Q: The target is a BLUF domain-containing protein from Sphingomonas: MIHVSAFRRVIYTSRAVGDDQRADHQAILSTSRRNNGMDGISGILWIGDGEYRQLLEGPVDSVRETLSRIMRDPRHTDIRILDDGMTDGPAFGEWAMAGLPGDHPAQAAERLRLLLRNADPTIRQFFPVD

The starting binder is a nanobody, numbered sequentially along its chain: QVQLQESGGGLVQAGGSLRLSCAASGSSIKYNIMGWYRQAPGKEREFVAAIFSTRLSDYADSVKGRFTISRDNAKNTVYLQMNSLKPEDTAVYYCAVLKGGYNSPAYWGQGTQVTVSS

Structure prediction before any mutation:
Amino acid sequence: MIHVSAFRRVIYTSRAVGDDQRADHQAILSTSRRNNGMDGISGILWIGDGEYRQLLEGPVDSVRETLSRIMRDPRHTDIRILDDGMTDGPAFGEWAMAGLPGDHPAQAAERLRLLLRNADPTIRQFFPVD
Amino acid sequence: QVQLQESGGGLVQAGGSLRLSCAASGSSIKYNIMGWYRQAPGKEREFVAAIFSTRLSDYADSVKGRFTISRDNAKNTVYLQMNSLKPEDTAVYYCAVLKGGYNSPAYWGQGTQVTVSS
Repeated sequence: MIHVSAFRRVIYTSRAVGDDQRADHQAILSTSRRNNGMDGISGILWIGDGEYRQLLEGPVDSVRETLSRIMRDPRHTDIRILDDGMTDGPAFGEWAMAGLPGDHPAQAAERLRLLLRNADPTIRQFFPVD
Repeated sequence: QVQLQESGGGLVQAGGSLRLSCAASGSSIKYNIMGWYRQAPGKEREFVAAIFSTRLSDYADSVKGRFTISRDNAKNTVYLQMNSLKPEDTAVYYCAVLKGGYNSPAYWGQGTQVTVSS
């Protein structure tokens, strides 16, 4: 049996700002991989058509610290929390990004479909999957 | 349109406590992220604390462990409990509705003065 600390899941959307969004996406990817791996954060960041949409899950304090960084990040605005609650454990084994720098829209969509292939409908509803 | 009215400011000795209130009217705030900000003389307005609709809270490093943000949705009110006050906490404190990140509050209150003397 695995002993599980309290886990929190947050889903938010936001709108990208600034003139060099490609450079911003690269910086977000690099920083998020480093920080999320160290903090036990898993989930999905989807980037498309000038918008961010992210599911974050992990220990409560780690999610709080990650949200703090997100809320202070000037590279986006119009941040809306779509879902926030306690969960029994992570739905994803790691943090991943759909809409990598340089992706065409079809590549980003395919990556998102793959990442969400086993996700519960209550999660999938928040992402633009077919 | 929501209107925000802060109260509870005043003069207090260093080490003391104050509780600020932010009463909202005109519309419900229960689904909004709410925040407290402060502005000392000659300085930019700075983030102090935020509370999400689900009651998750966040704090500036300078106040973490001393200040507690809370909300009472039935009273349409947000609170800031300020303990272990320092002269550096002297400022006008503002309540805000956050519709963006912490850098772009949508609506502000009128502010309440907090003065901490040593």

A: All structures and binding changes here are computed predictions, not laboratory measurements.

Q: Is changing the binder with I33L in CDR1 and G101D in CDR3 predicted to be favourable or unfavourable for binding?

A: Unfavourable. One change shifts a side-chain branch and the other adds a negative charge. Neither the starting design nor this variant has a reliable placement on the target, so contacts cannot explain the result. The start remains the working design.

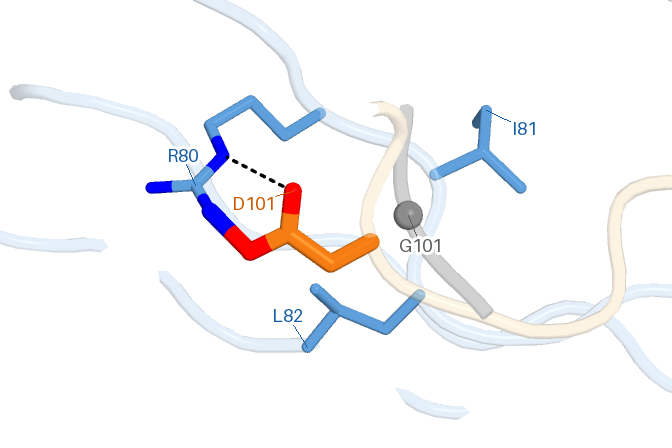
G101D near target R80, I81 and L82, with the old binder laid onto the new pose (old side chain gray, new one orange, target residues blue). Throughout, dashed lines are the polar contacts of just the one model drawn; a bond that most other predictions lack is treated as absent in the text.

Q: In what direction, if any, would L56Y in CDR2 move predicted binding?

A: Downward. A larger, aromatic side chain replaces leucine, but the binder still finds no definite position, leaving the reason open. Leucine stays.

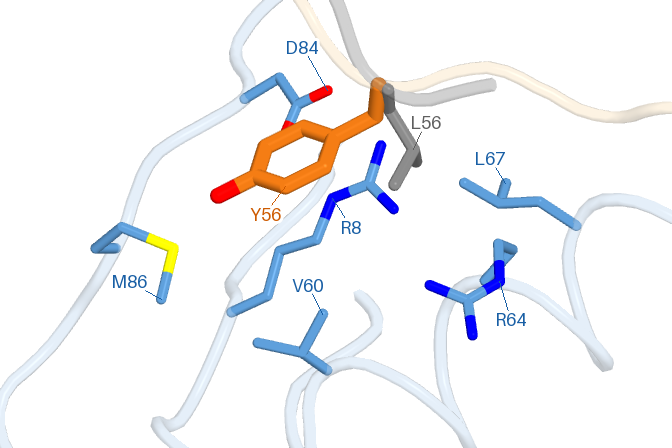
L56Y with target R8, V60, R64, L67, D84 and M86.

Q: Do K99Y and G101M, both in CDR3, impair modelled binding?

A: Yes, it is impaired. The loop gives up a positive charge and a flexible glycine for more hydrophobic bulk. With the pose still uncertain, I cannot say which change matters. Both are dropped.

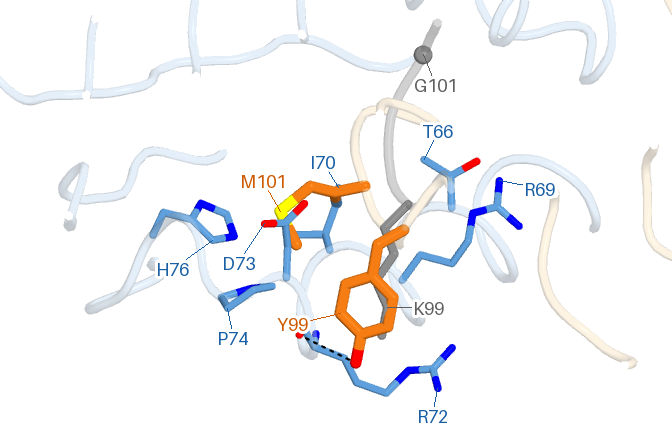
K99Y and G101M near target R69, R72, D73 and H76, with the old binder laid onto the new pose.

Q: What is the expected affinity change with L56I in CDR2 and Y102W in CDR3?

A: A decrease. Isoleucine branches closer to the backbone and tryptophan enlarges the ring, but there are no trustworthy contacts to compare. The working design is unchanged.

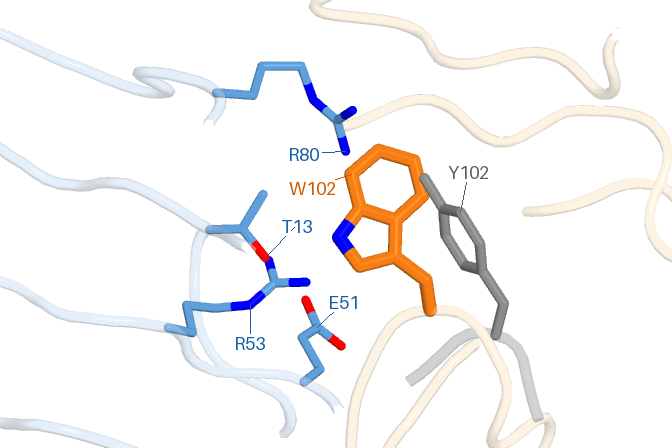
Y102W near target T13, E51, R53 and R80, with the old binder laid onto the new pose.

Q: Do the predictions make D58S in CDR2 favourable or unfavourable?

A: Unfavourable. Serine can still form hydrogen bonds, though it is shorter and uncharged. The complex remains too uncertain to link that difference to the loss, and aspartate is retained.

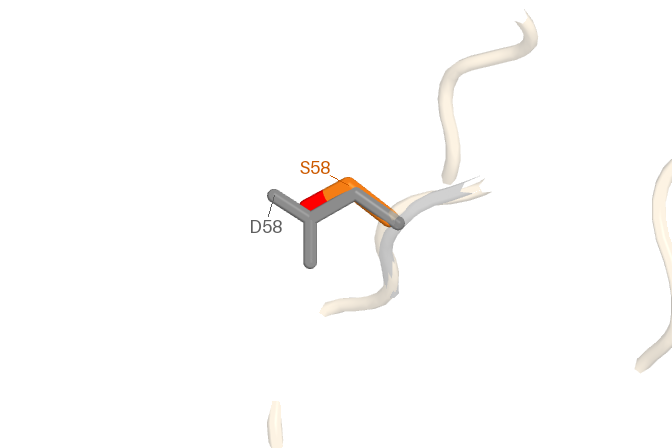
D58S, with the old binder laid onto the new pose and no target residue close enough to draw.

Q: Which way would F52L in CDR2 move computed binding?

A: Down. The position stays hydrophobic but loses its flat ring. Again no dependable pose shows why this matters, and phenylalanine stays.

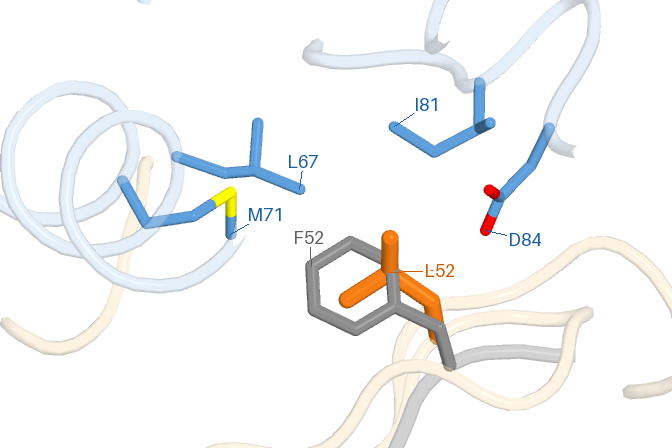
F52L with target L67, M71, I81 and D84.

Q: Is binding predicted to suffer when D58S is combined with G101A in CDR3?

A: Yes. D58S is already unfavourable alone, and adding a methyl group at position 101 does not rescue it. The binder's placement is unresolved, so we continue from the start.

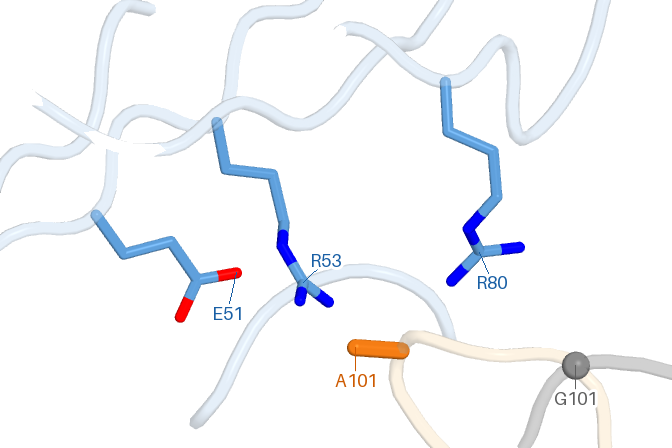
G101A near target E51, R53 and R80, with the old binder laid onto the new pose.

Q: What affinity change is expected for Y31G in CDR1?

A: An increase. With tyrosine there is no reliable pose, whereas with glycine the binder settles, and its G31 backbone hydrogen-bonds to the backbone of target I81, on a strand. Removing the ring plausibly lets the loop approach closely or bend as that bond requires. This variant becomes the working design.

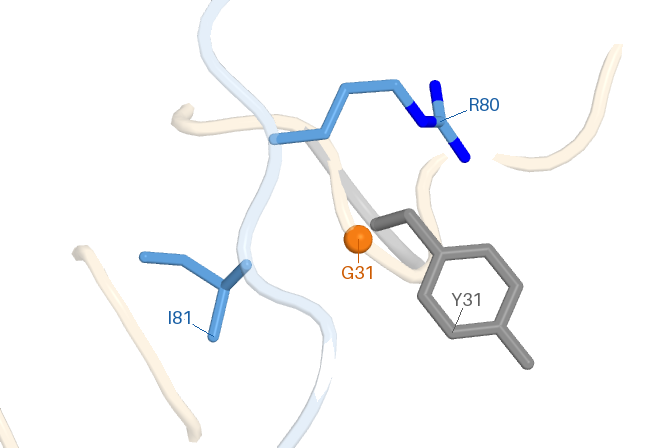
Y31G with target R80 and I81, with the old binder laid onto the new pose.

Q: Is D58G in CDR2 favourable or unfavourable in the model?

A: Strongly unfavourable. In the working design, binder D58 hydrogen-bonds to S68 on a target helix. Glycine has no side chain to accept that bond, and the pose as a whole becomes uncertain. I infer that aspartate helps anchor CDR2, although extra backbone flexibility could also contribute. D58 is kept.

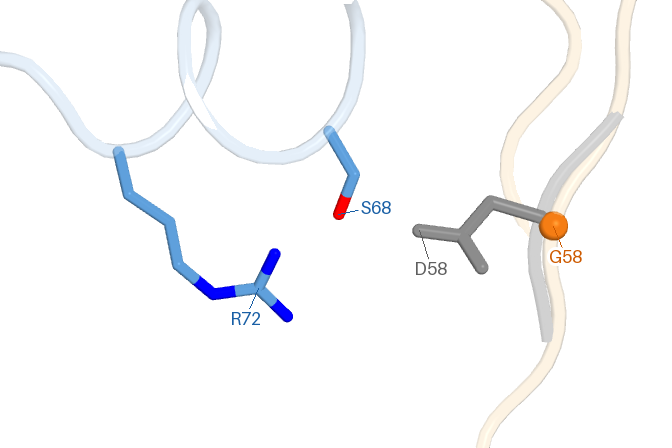
D58G with target S68 and R72, with the variant laid onto the earlier design's pose.

Q: Where would L56V in CDR2, together with G101L in CDR3, move predicted binding?

A: Sharply downward. Binder L56 lies against target R8 and R64, while binder G101 only grazes target M71. After the changes, the binder has no clear placement. Valine may be too short to reach the arginines, or leucine may crowd the CDR3 loop, but the effects cannot be separated. Neither change is carried forward.

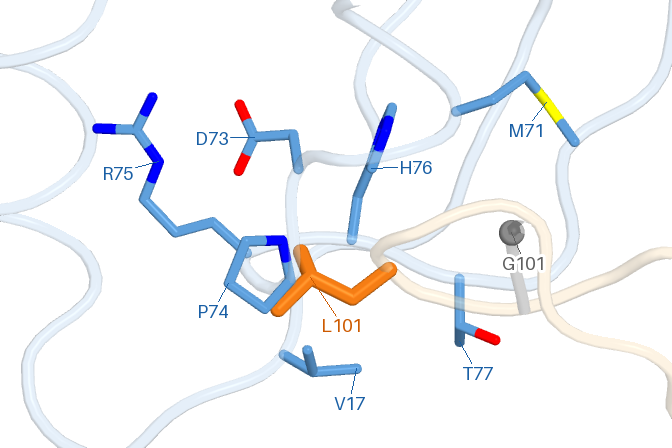
G101L near target M71, D73, P74 and H76, with the variant laid onto the earlier design's pose.

Q: Does Y102N in CDR3 impair computed binding?

A: Yes, severely. Binder Y102 rests against M71 and R72 on the target helix and makes a backbone-to-backbone hydrogen bond with M71. With asparagine, the pose is no longer dependable. A small polar amide probably covers methionine and the hydrocarbon stem of arginine poorly. Tyrosine stays.

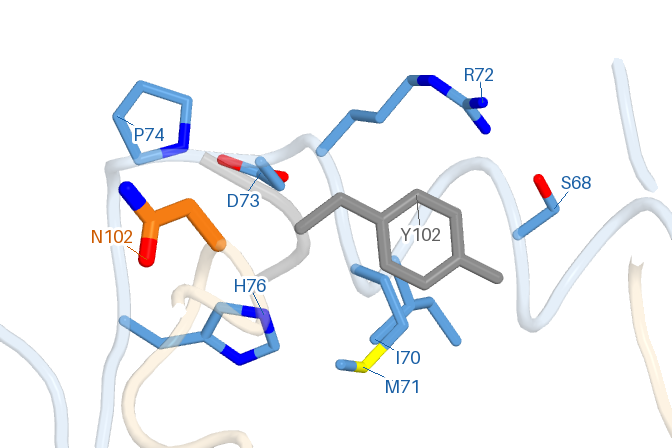
Y102N near target S68, M71, R72 and D73, with the variant laid onto the earlier design's pose.

Q: What is the expected affinity change for G31H in CDR1?

A: A decrease. The backbone bond from binder G31 to target I81 disappears, and histidine makes no lasting contact in its place. Binder I33 also comes away from target I81, and binder K99 loses its backbone bond with target I79. Both tyrosine and histidine fare worse than glycine here, suggesting that a bulky side chain hinders the approach to this strand. Glycine is retained.

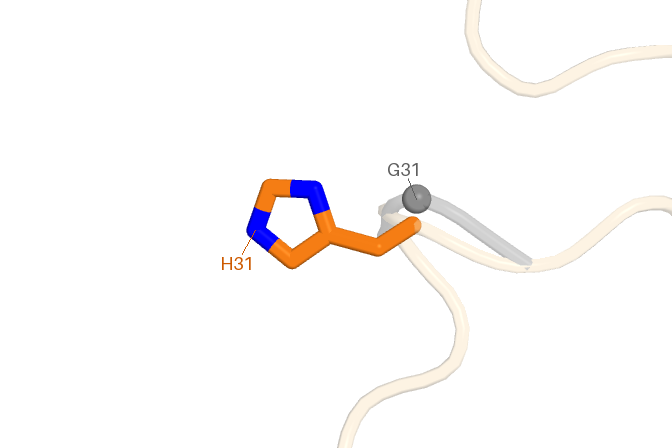
G31H, with the old binder laid onto the new pose and no target residue close enough to draw.

Q: Is the pair N32D in CDR1 and A106S in CDR3 predicted to be favourable or unfavourable?

A: Favourable. Binder N32 hydrogen-bonds to target R80, and the similarly sized but negative aspartate turns that into a salt bridge. Position 106 has no consistent contact with the target as either alanine or serine. The charge pairing is a plausible explanation, but neither change is tried alone, so credit belongs to the pair. Both enter the working design.

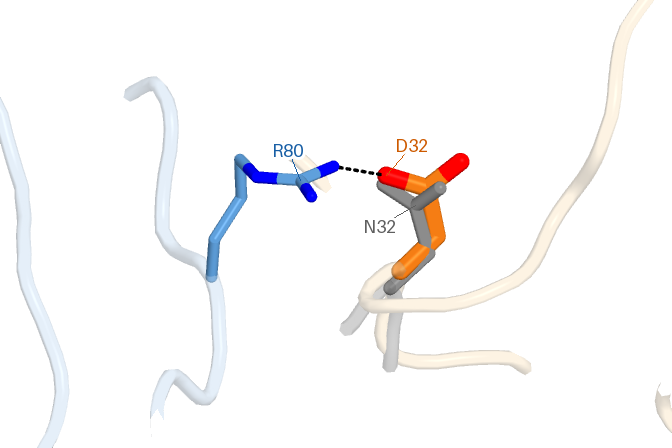
N32D with target R80.

Q: In what direction, if any, would S57A in CDR2 move modelled binding?

A: It stays about where it is. Binder residue 57 hydrogen-bonds to target R64 through its backbone, which alanine does too, so the serine hydroxyl seems dispensable. Neighbouring binder L56 gains contact with R64, without a clear benefit. The working design keeps serine.

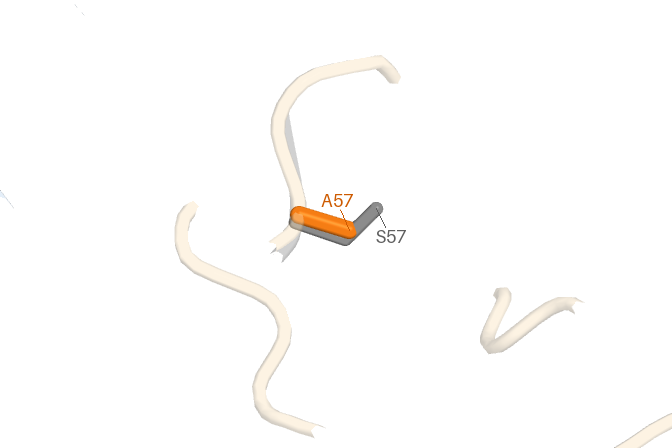
S57A, with no target residue close enough to draw.

Q: Is Y102L in CDR3 predicted to impair binding?

A: Yes. Leucine preserves the backbone bond with target M71 and still lies against M71 and R72. Elsewhere, binder L98 loses touch with M71, while binder F52 gains contact with target S68. Leucine maintains a pose where asparagine does not, which suggests that nonpolar surface matters, and tyrosine's broader ring may support the surrounding packing better. Y102 stays.

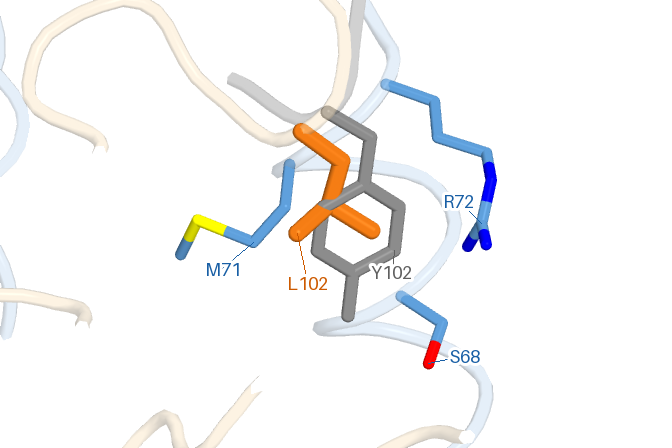
Y102L with target S68, M71 and R72.

Q: What affinity change is expected for K99R in CDR3?

A: An increase. Both lysine and arginine form backbone-to-backbone hydrogen bonds with the target loop residues D78 and I79, and both put a positive charge near target R80. Arginine also lies against R80, and flat guanidinium groups can stack despite their like charges, which may explain the gain. Further contacts appear: the binder's G31 backbone hydrogen-bonds to R80, its D32 presses against R80, and its L56 meets target R64. The change is adopted.

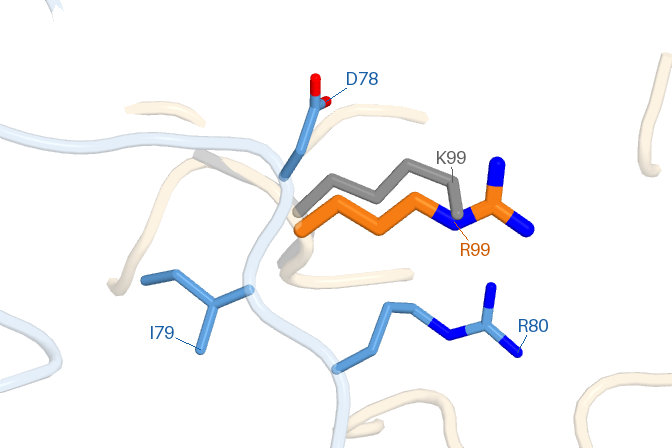
K99R with target D78, I79 and R80.

Q: Which design is best overall?

A: The one carrying Y31G, N32D, K99R and A106S. It is predicted to bind far better than the start, though its modelled interface is only moderately confident.

Its sequence is: QVQLQESGGGLVQAGGSLRLSCAASGSSIKGDIMGWYRQAPGKEREFVAAIFSTRLSDYADSVKGRFTISRDNAKNTVYLQMNSLKPEDTAVYYCAVLRGGYNSPSYWGQGTQVTVSS

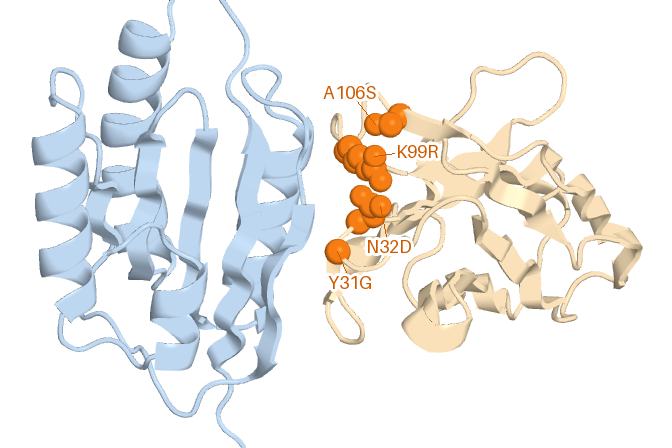
The whole final complex, with the target pale blue, the binder pale orange and side chains that differ from the start as orange spheres.

Q: What does this target want from a binder?

A: Along target residues D78 to I81, the predictions favour close backbone contact, supplied by binder G31 and R99. Target R80 is a hub, met by the backbones of binder K30 and G31, by the acidic D32 and by the side chain of R99.

The target's hydrophobic patch of L67, M71, I79 and I81 is covered by binder I33, F52, L56, L98 and Y102, with tyrosine preferred over leucine or asparagine at 102. Around it, binder D58 hydrogen-bonds to target S68, binder S53 hydrogen-bonds to target D84, and binder R55 and L56 lean against target R8 and R64, respectively. Binder position 57 tolerates serine or alanine.

The predictions argue against a bulky ring at binder position 31, removing the aspartate at 58, or giving up the aromatic rings at 52 and 102, although the evidence at 52 comes from a design with an uncertain pose. More tentatively, they favour keeping L56 and G101, since every variant replacing either fares worse, though usually with another change alongside.